# A two-helix minibinder against a TetR family protein

## The starting interface

The starting design is a 65-residue minibinder that lays two helices across its target, a bacterial TetR family regulatory protein from Paenibacillaceae.

Target: MTADAIKKVARRHFALKGYEATSLDAIAKEIGIKKQSLYTHIQSKSELFSTVFKESVDSELAFVSQYFANLAEDASLQDQLYRFIAQYKTRYSRELNLRLILYLGFLVPEQQGDEIQKTVMQYFQFTQDKILSALKISSLKLRVSHEKFAIAFMNLLEGMLVELIYSGPDSFDLRLEASWDVFWHGVSRE

Starting design: SAEREERAFERAREEYQQAVSELLHGGYTPELQAKVERAKVRFRAAQRALGAANERDEEEFRRGR

Predicted structure:
């Protein structure tokens, strides 16, 4: 579908270049449509960005919600929380929705308007809340409060995302393994 | 067209990402911090230049309709 193609290409341009540097002419050229055809599907670059950003945030919120709704009974919460962080590596290279959110949150955070920054913060706050809820229903024996665990976990996650965005995936696994090992020993009684 | 500006932007972004990676892996030395700041300035400048070039192309597009 042409509308879907426009949003897919636009998402990549926004995720790599940001709003200011993205060109509607370049998007149309890449898709292979005339400039006039682009405007039969969108009203403006601003409207296209708002639509794409909202869809990306909704997709990532849904991912987080589904991850914590589908925790497996036969796997420990420890393993499932580790995997929650680890799978960002694979998804970052393949999921334009995730790349856009992380570009706006980490690569050029000082250039974003208040609404975008608030929304990115809400995505991470939502994630923290899901972790807190999982802890409250678990039988884990911790040496720290659930709230302190969740805050520290989010610091670890965001540090791993910074590593991924600026350094790429090659050192991600080693750094996650080391950081998780220290984190887990610090928060767990067992 | 904005092809020259786009290539410059891509190079500046990559240089900025690499400088930050070096800082993260090599420590927070004054030398590496300064390298990151210079690369950030160049990246921001290239982003603005590409944005300006794209705005010129957008105005030509609207006027040519």
């Amino acid at each position: 579908m042409t509308a879907d193609a426009i949003k897919k290409v636009a998402r990549r341009h926004f995720a790599l270049k940001g709003y200011e540097a993205t060109s509607l002419d370049a998007i149309a050229k890449e898709i292979g449509i005339k400039k006039q055809s682009l405007y039969t599907h969108i009203q403006s670059k601003s409207e296209l960005f708002s639509t794409v950003f909202k869809e990306s945030v909704d997709s990532e919120l849904a991912f987080v919600s589904q991850y914590f709704a589908n925790l497996a009974e036969d796997a420990s919460l420890q393993d499932q929380l580790y995997r929650f962080i680890a799978q960002y590596k694979t998804r970052y290279s393949r999921e334009l929705n995730l790349r856009l959110i992380l570009y706006l949150g980490f690569l050029v955070p000082e250039q974003q308007g208040d609404e975008i920054q608030k929304t990115v913060m809400q995505y991470f706050q939502f994630t923290q809340d899901k972790i807190l809820s999982a802890l409250k229903i678990s039988s884990l024996k911790l040496r720290v409060s659930h709230e302190k665990f969740a805050i520290a976990f989010m610091n670890l996650l965001e540090g791993m995302l910074v590593e991924l965005i600026y350094s790429g995936p090659d050192s991600f696994d080693l750094r996650l393994e080391a950081s998780w090992d220290v984190f887990w020993h610090g928060v767990s009684r067992e | 067209s904005a092809e020259r500006e786009e290539r410059a932007f891509e190079r500046a972004r990559e240089e900025y990402q690499q400088a930050v990676s070096e800082l993260l892996h090599g420590g927070y030395t004054p030398e590496l911090q300064a390298k990151v700041e210079r690369a950030k300035v160049r990246f921001r400048a290239a982003q603005r230049a590409l944005g300006a070039a794209n705005e010129r192309d957008e105005e030509e597009f609207r006027r040519g309709r």

Helix 1 runs from the target's K17 past L107 and Y166 to E163 and S167. Helix 2 passes the target's loops around E110 and A21 and ends near its K35 and Y39. All structures and outcomes here come from computation, not experiment. Each trial applies one or more swaps to the running best, initially the starting design.

## The two ends of the interface

The first trial, E58Q, changes a binder glutamate that rests on the target's L24 and hydrogen bonds to its Y39. The predicted affinity shows no real departure from the running best, which stands. The glutamine only grazes the target's L24 and K45, suggesting that the original contacts add little in this design.

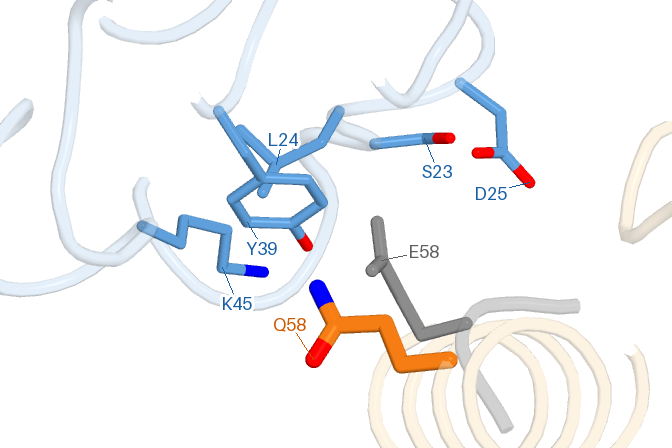
E58Q beside the target's L24, Y39 and K45, with the old side chain gray, the new one orange and target residues blue. Each close-up shows one of several predicted models, with close polar atoms joined by dashes; the discussion ignores those that don't recur across predictions.

F61Y adds a hydroxyl to a binder ring lying against the target's K35 and Y39. Given this swap, the binder is expected to bind much as before, so it is not kept. The tyrosine meets the target's Q36 instead, and binder E58 leaves the target's L24. This end seems to tolerate some rearrangement.

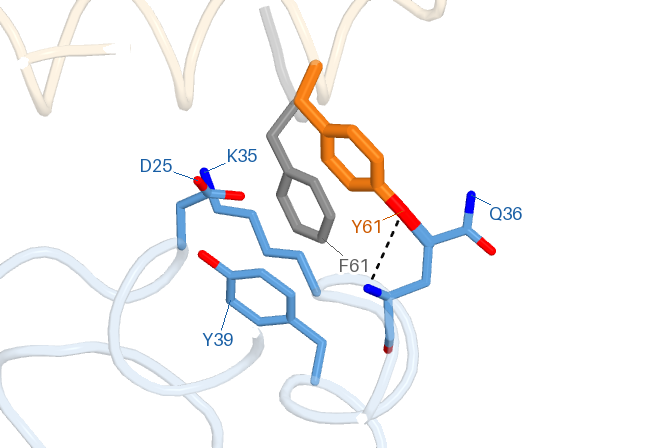
F61Y with the target's K35, Q36 and Y39.

H25W replaces a binder histidine that hydrogen bonds to the target's E163 and S167. The swap weakens predicted binding and is dropped. The variant cannot be placed reliably on the target; the bulky indole may suit this polar site less well than imidazole does.

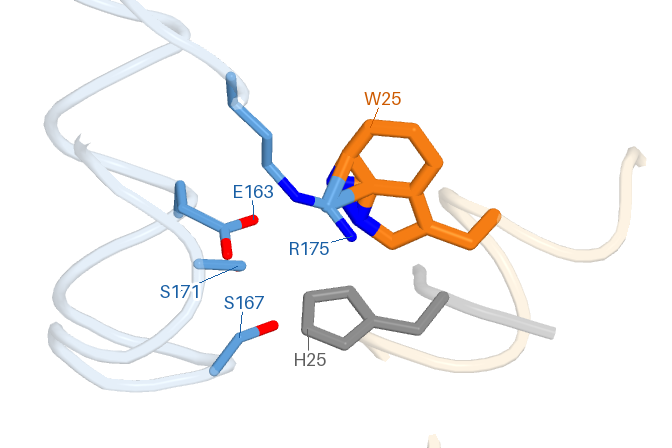
H25W with the target's E163, S167, S171 and R175.

## The middle of the two helices

Q47T shortens a binder glutamine that hydrogen bonds to the target's Y103 and Q111. In our computational screen, it is predicted to strengthen binding greatly, and it becomes the running best. The threonine sits against the target's E20. Binder F9 gains the target's A21, F43 moves from the target's V108 to P109, and R44 hydrogen bonds to that proline's backbone. The smaller side chain probably lets the binder settle more snugly against both loops.

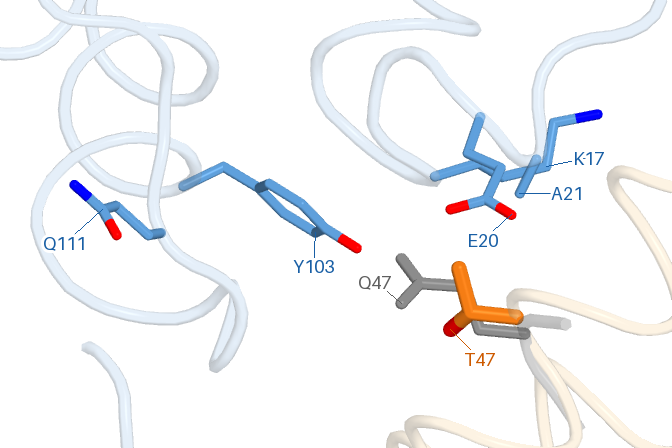
Q47T with the target's E20, Y103 and Q111.

The next trial combines Y16M, Q17V and N54L. Binder Y16 and Q17 both touch the target's L107 and Y166, and Q17 also bonds to its I165 backbone. Binder N54 touches the target's S23 and bonds to the backbone of A21 and T22. Predicted affinity improves over the running best, and all three swaps are carried forward. M16 and V17 lie against the target's Y166, and L54 against its A21 and S23. Nonpolar contact may outweigh the lost hydrogen bonds, though no single swap can be credited.

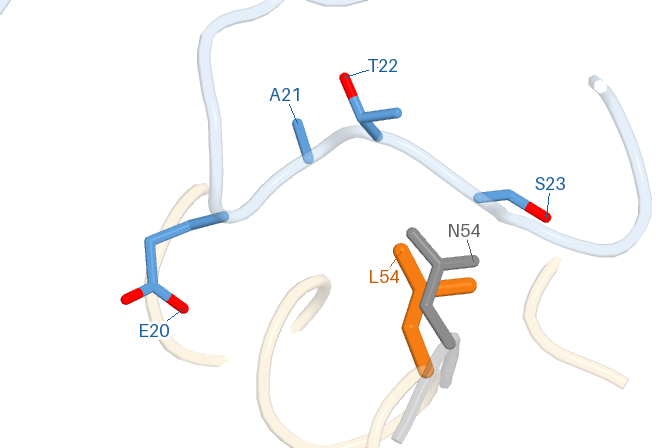
N54L with the target's A21, T22 and S23.

R13Q alters a binder arginine that hydrogen bonds to the backbone of the target's L16. With this swap the binder is expected to bind better, making it the running best. Glutamine keeps that bond and also leans on and hydrogen bonds to the target's Y103. Its amide appears to have the reach to bridge both partners.

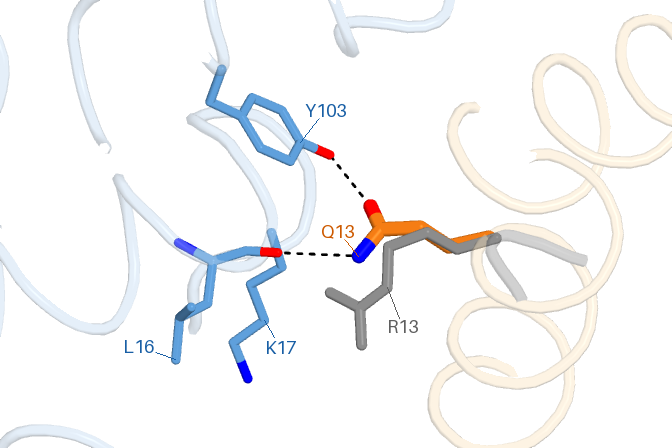
R13Q with the target's L16, K17 and Y103.

## The face of helix 2 and its neighbours

L50Y, L54K and E58V come together. Both binder leucines touch the target's A21, and L54 also its S23; binder E58 meets the target's L24 and Y39 and now forms a salt bridge with K35. The trio sharply weakens predicted binding and is discarded. No dependable placement emerges. Added bulk or charge beside the target's A21 could be responsible, as could the loss of the glutamate.

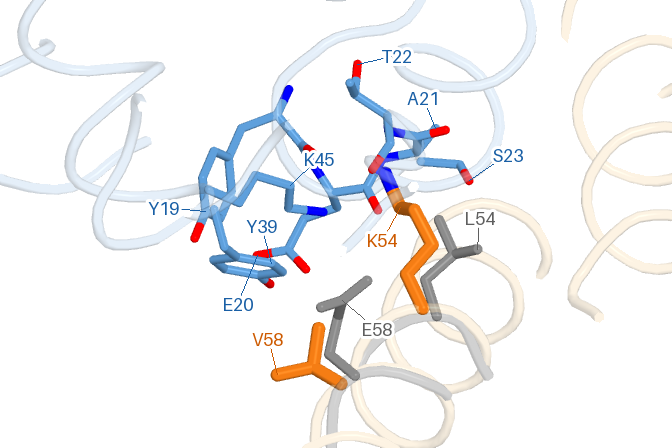
L54K and E58V, overlaid on the earlier design's pose, with the target's A21, S23 and Y39.

Another trial joins F9L, V17I and E58D. Binder F9 covers the target's K17 and A21, V17 touches its Y166, and E58 its L24, K35 and Y39. The screen predicts much weaker binding, so the running best stands. I17 adds the target's L107, but L9 retains only A21 and D58 only the K35 salt bridge. Binder Q13 and S21 also lose close contact with the target's Y103 and S167. These scattered losses may together explain the drop.

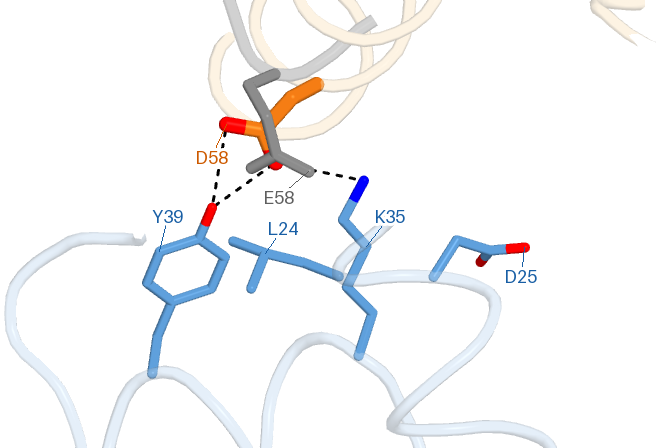
E58D with the target's L24, K35 and Y39.

L50P changes only the binder leucine resting on the target's A21. Predicted affinity declines steeply from the running best, and the swap is dropped. The bound arrangement becomes uncertain. Proline lacks the backbone NH that a helix uses, so it probably distorts helix 2 as well as removing leucine's contact.

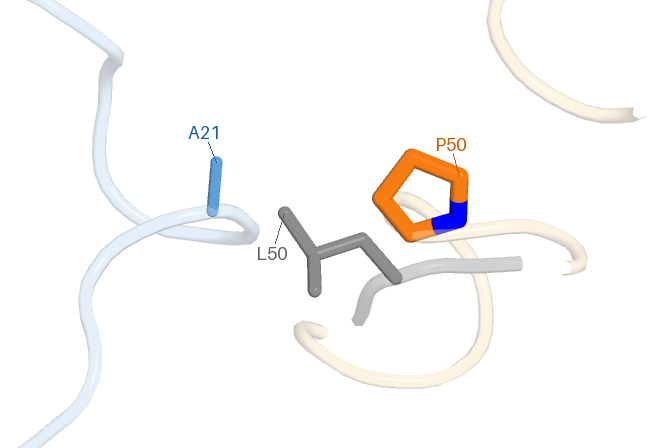
L50P, overlaid on the earlier design's pose, with the target's A21.

F43Y, L50R and F61L alter binder residues that touch, respectively, the target's P109, its A21, and its K35, Q36 and Y39. Given these swaps, the binder is expected to bind far worse, and none is kept. Its position on the target is unresolved. A charge beside the target's A21 is one plausible cause, but the three effects cannot be separated.

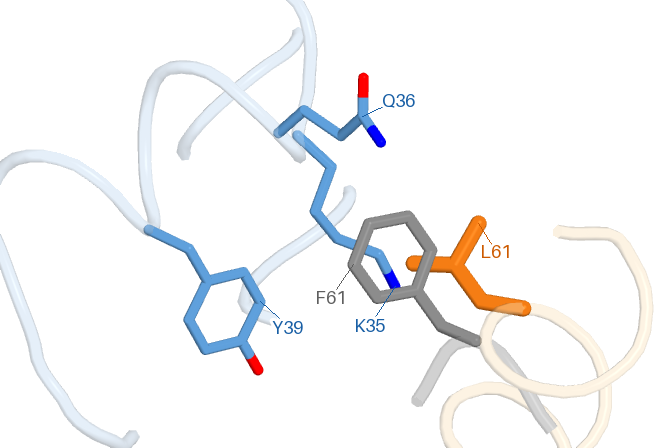
F61L, overlaid on the earlier design's pose, with the target's K35, Q36 and Y39.

## Along helix 1 and across to helix 2

E6K reverses the charge of a binder residue that forms a salt bridge with the target's K17. It has essentially no effect on predicted binding and is not adopted. The lysine finds no lasting partner, suggesting that this peripheral bridge is dispensable.

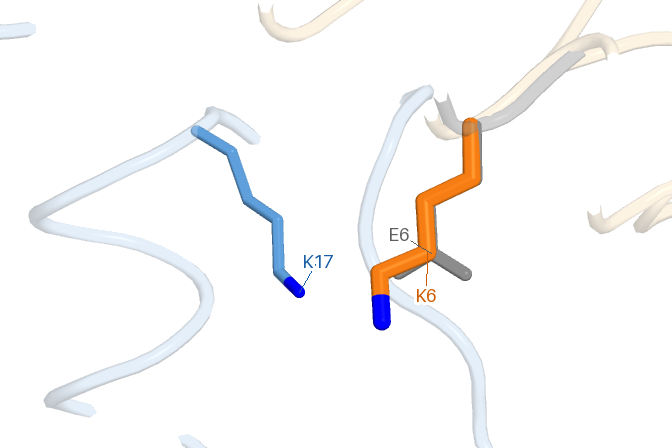
E6K with the target's K17.

M16V shortens a binder side chain lying on the target's Y166. The screen predicts about the same binding, and methionine stays. Valine only brushes the ring, so close contact from this position seems optional, perhaps because binder V17 and V20 also cover it.

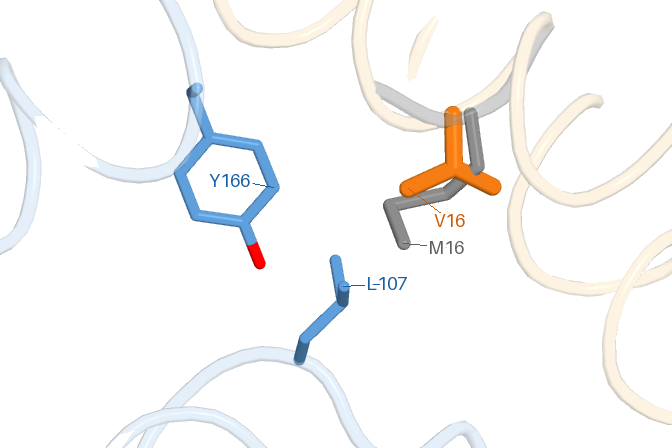
M16V with the target's L107 and Y166.

V17W, H25N and F61W are tried together. Binder V17 touches the target's Y166, H25 bonds to its E163, and F61 lies against its K35, Q36 and Y39. Predicted affinity falls far below the running best, which is retained. W61 keeps the same partners and W17 adds the target's L107, while N25 loses E163 and only skims S167 and R175. Helix 2 gains contacts, but binder Q13, M16 and S21 each lose one. The large W17 may displace helix 1, or the missing histidine bond may matter.

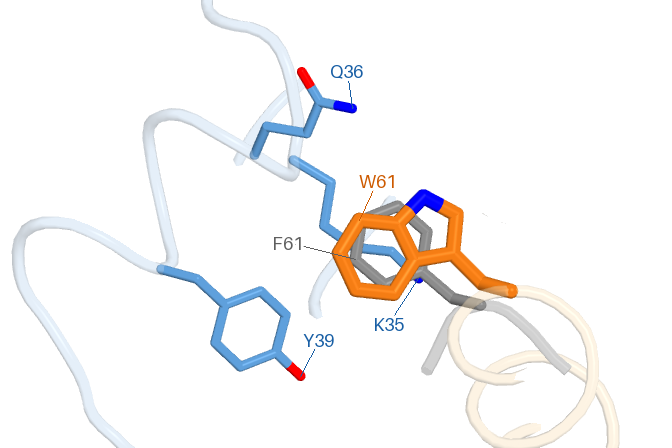
F61W with the target's K35, Q36 and Y39.

The next trial makes S21D, L24D and E58F. Binder S21 hydrogen bonds to the target's S167, binder L24 touches its V162, and binder E58 meets the target's L24, K35 and Y39. So altered, the binder is expected to bind much worse, and the swaps are discarded. No trustworthy pose results. Two new carboxylates near the target's nonpolar V162 and acidic E163 could be unfavorable, though the phenylalanine may contribute.

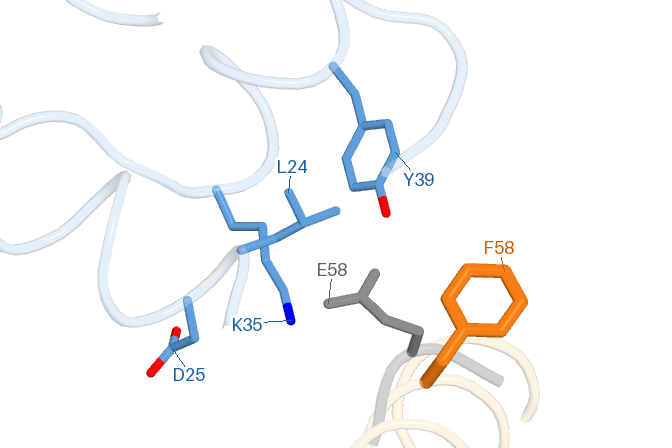
E58F, overlaid on the earlier design's pose, with the target's L24, K35 and Y39.

## Around the target's L16, E20 and A21

Q13F replaces the binder glutamine linking the target's L16 backbone and Y103. It weakens predicted binding and is dropped. The ring lies against the target's Y103 and L107, but this apparently does not make up for the lost hydrogen bonds.

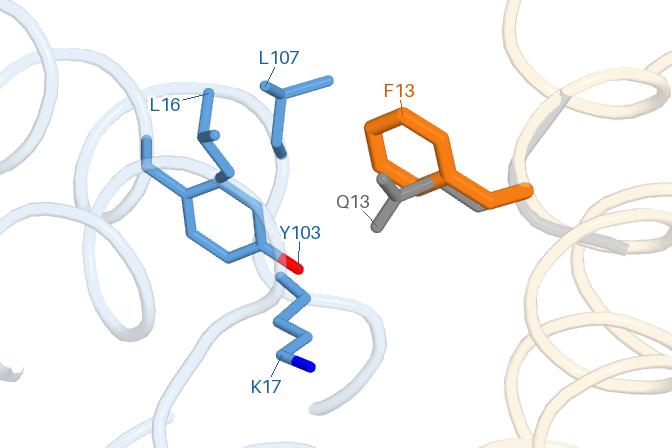
Q13F with the target's L16, Y103 and L107.

R48Y removes a binder arginine that forms a salt bridge with the target's E110. The screen predicts little change in binding, so arginine stays. The tyrosine rests on the target's E20 and hydrogen bonds to its Q111 backbone, plausibly an even trade.

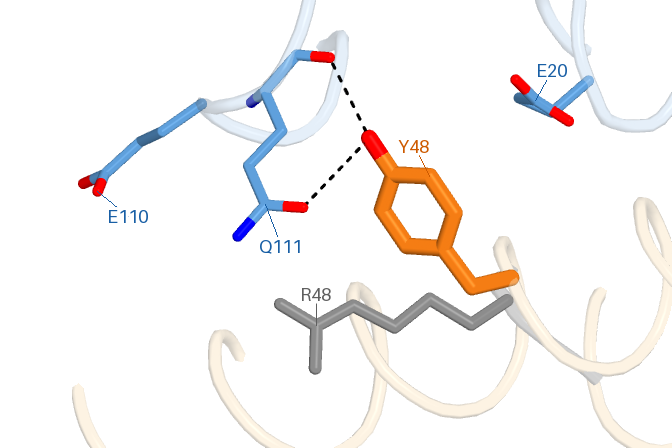
R48Y with the target's E20, E110 and Q111.

L50E puts an acid in place of the binder leucine against the target's A21. Predicted affinity declines from the running best, and leucine is retained. The glutamate still touches the target's A21 and gains a salt bridge with its K17. That bridge probably fails to repay the cost of shielding a charge from water beside the alanine.

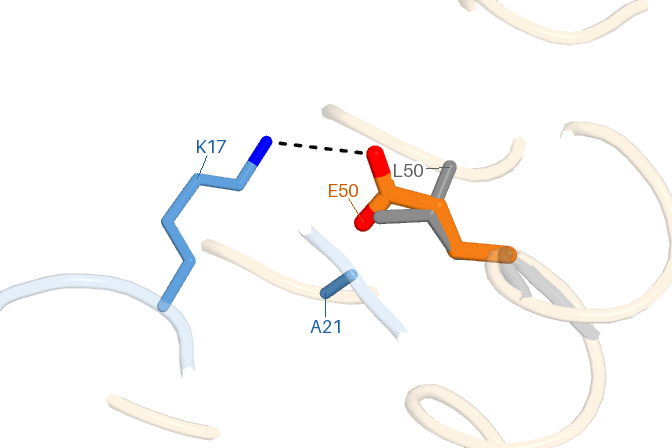
L50E with the target's K17 and A21.

Q13N removes one methylene from the binder glutamine bonded to the target's L16 and Y103. With it, the binder is expected to bind far worse, so glutamine stays. Asparagine only grazes the target's L16 and L107. Binder M16 gains the target's L107 and F43 its V108, while F43 and R44 lose their hold on the P109 and E110 stretch. The shorter amide seemingly cannot span its partners, and the interface shifts.

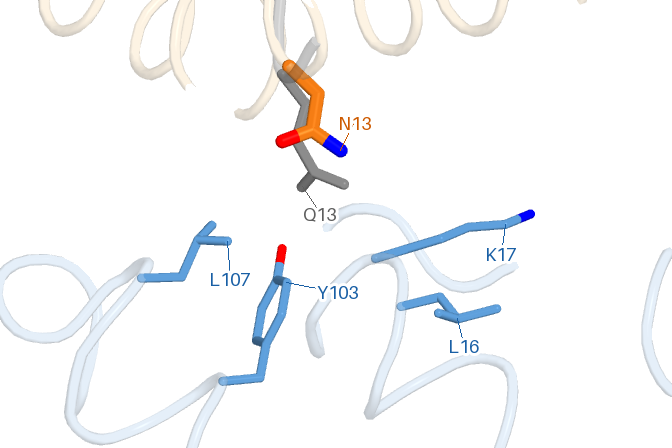
Q13N with the target's L16, Y103 and L107.

## What the target wants from a binder

The best design overall carries R13Q, Y16M, Q17V, Q47T and N54L. It is predicted to bind far better than the start, with a confidently modelled interface.

Final design: SAEREERAFERAQEEMVQAVSELLHGGYTPELQAKVERAKVRFRAATRALGAALERDEEEFRRGR

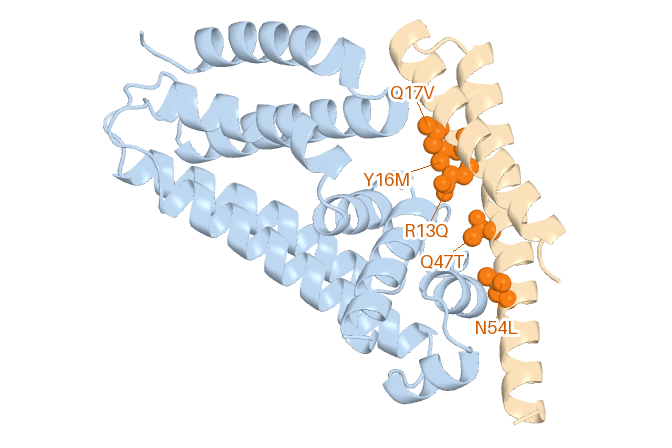
The whole final complex, with the target pale blue, the binder pale orange and side chains that differ from the start as orange spheres.

The predictions most clearly favor a compact threonine at binder position 47, against the target's E20 and P109, and glutamine at 13, bridging the target's L16 backbone and Y103. They also favor keeping leucine at binder position 50, against the target's A21, and histidine at 25, bonded to its E163. Nonpolar residues at binder positions 16, 17 and 54, covering the target's Y166, A21 and S23, are supported as a group. Binder positions 6, 16, 48, 58 and 61 each tolerate the one swap tried there alone.

The predictions argue against proline or glutamate at binder position 50, tryptophan at 25, and asparagine or phenylalanine at 13. Acids at 21 and 24 and larger side chains at 17 deserve caution, although they appear only in combinations. On this surface, side-chain length and fit seem to matter more than added salt bridges.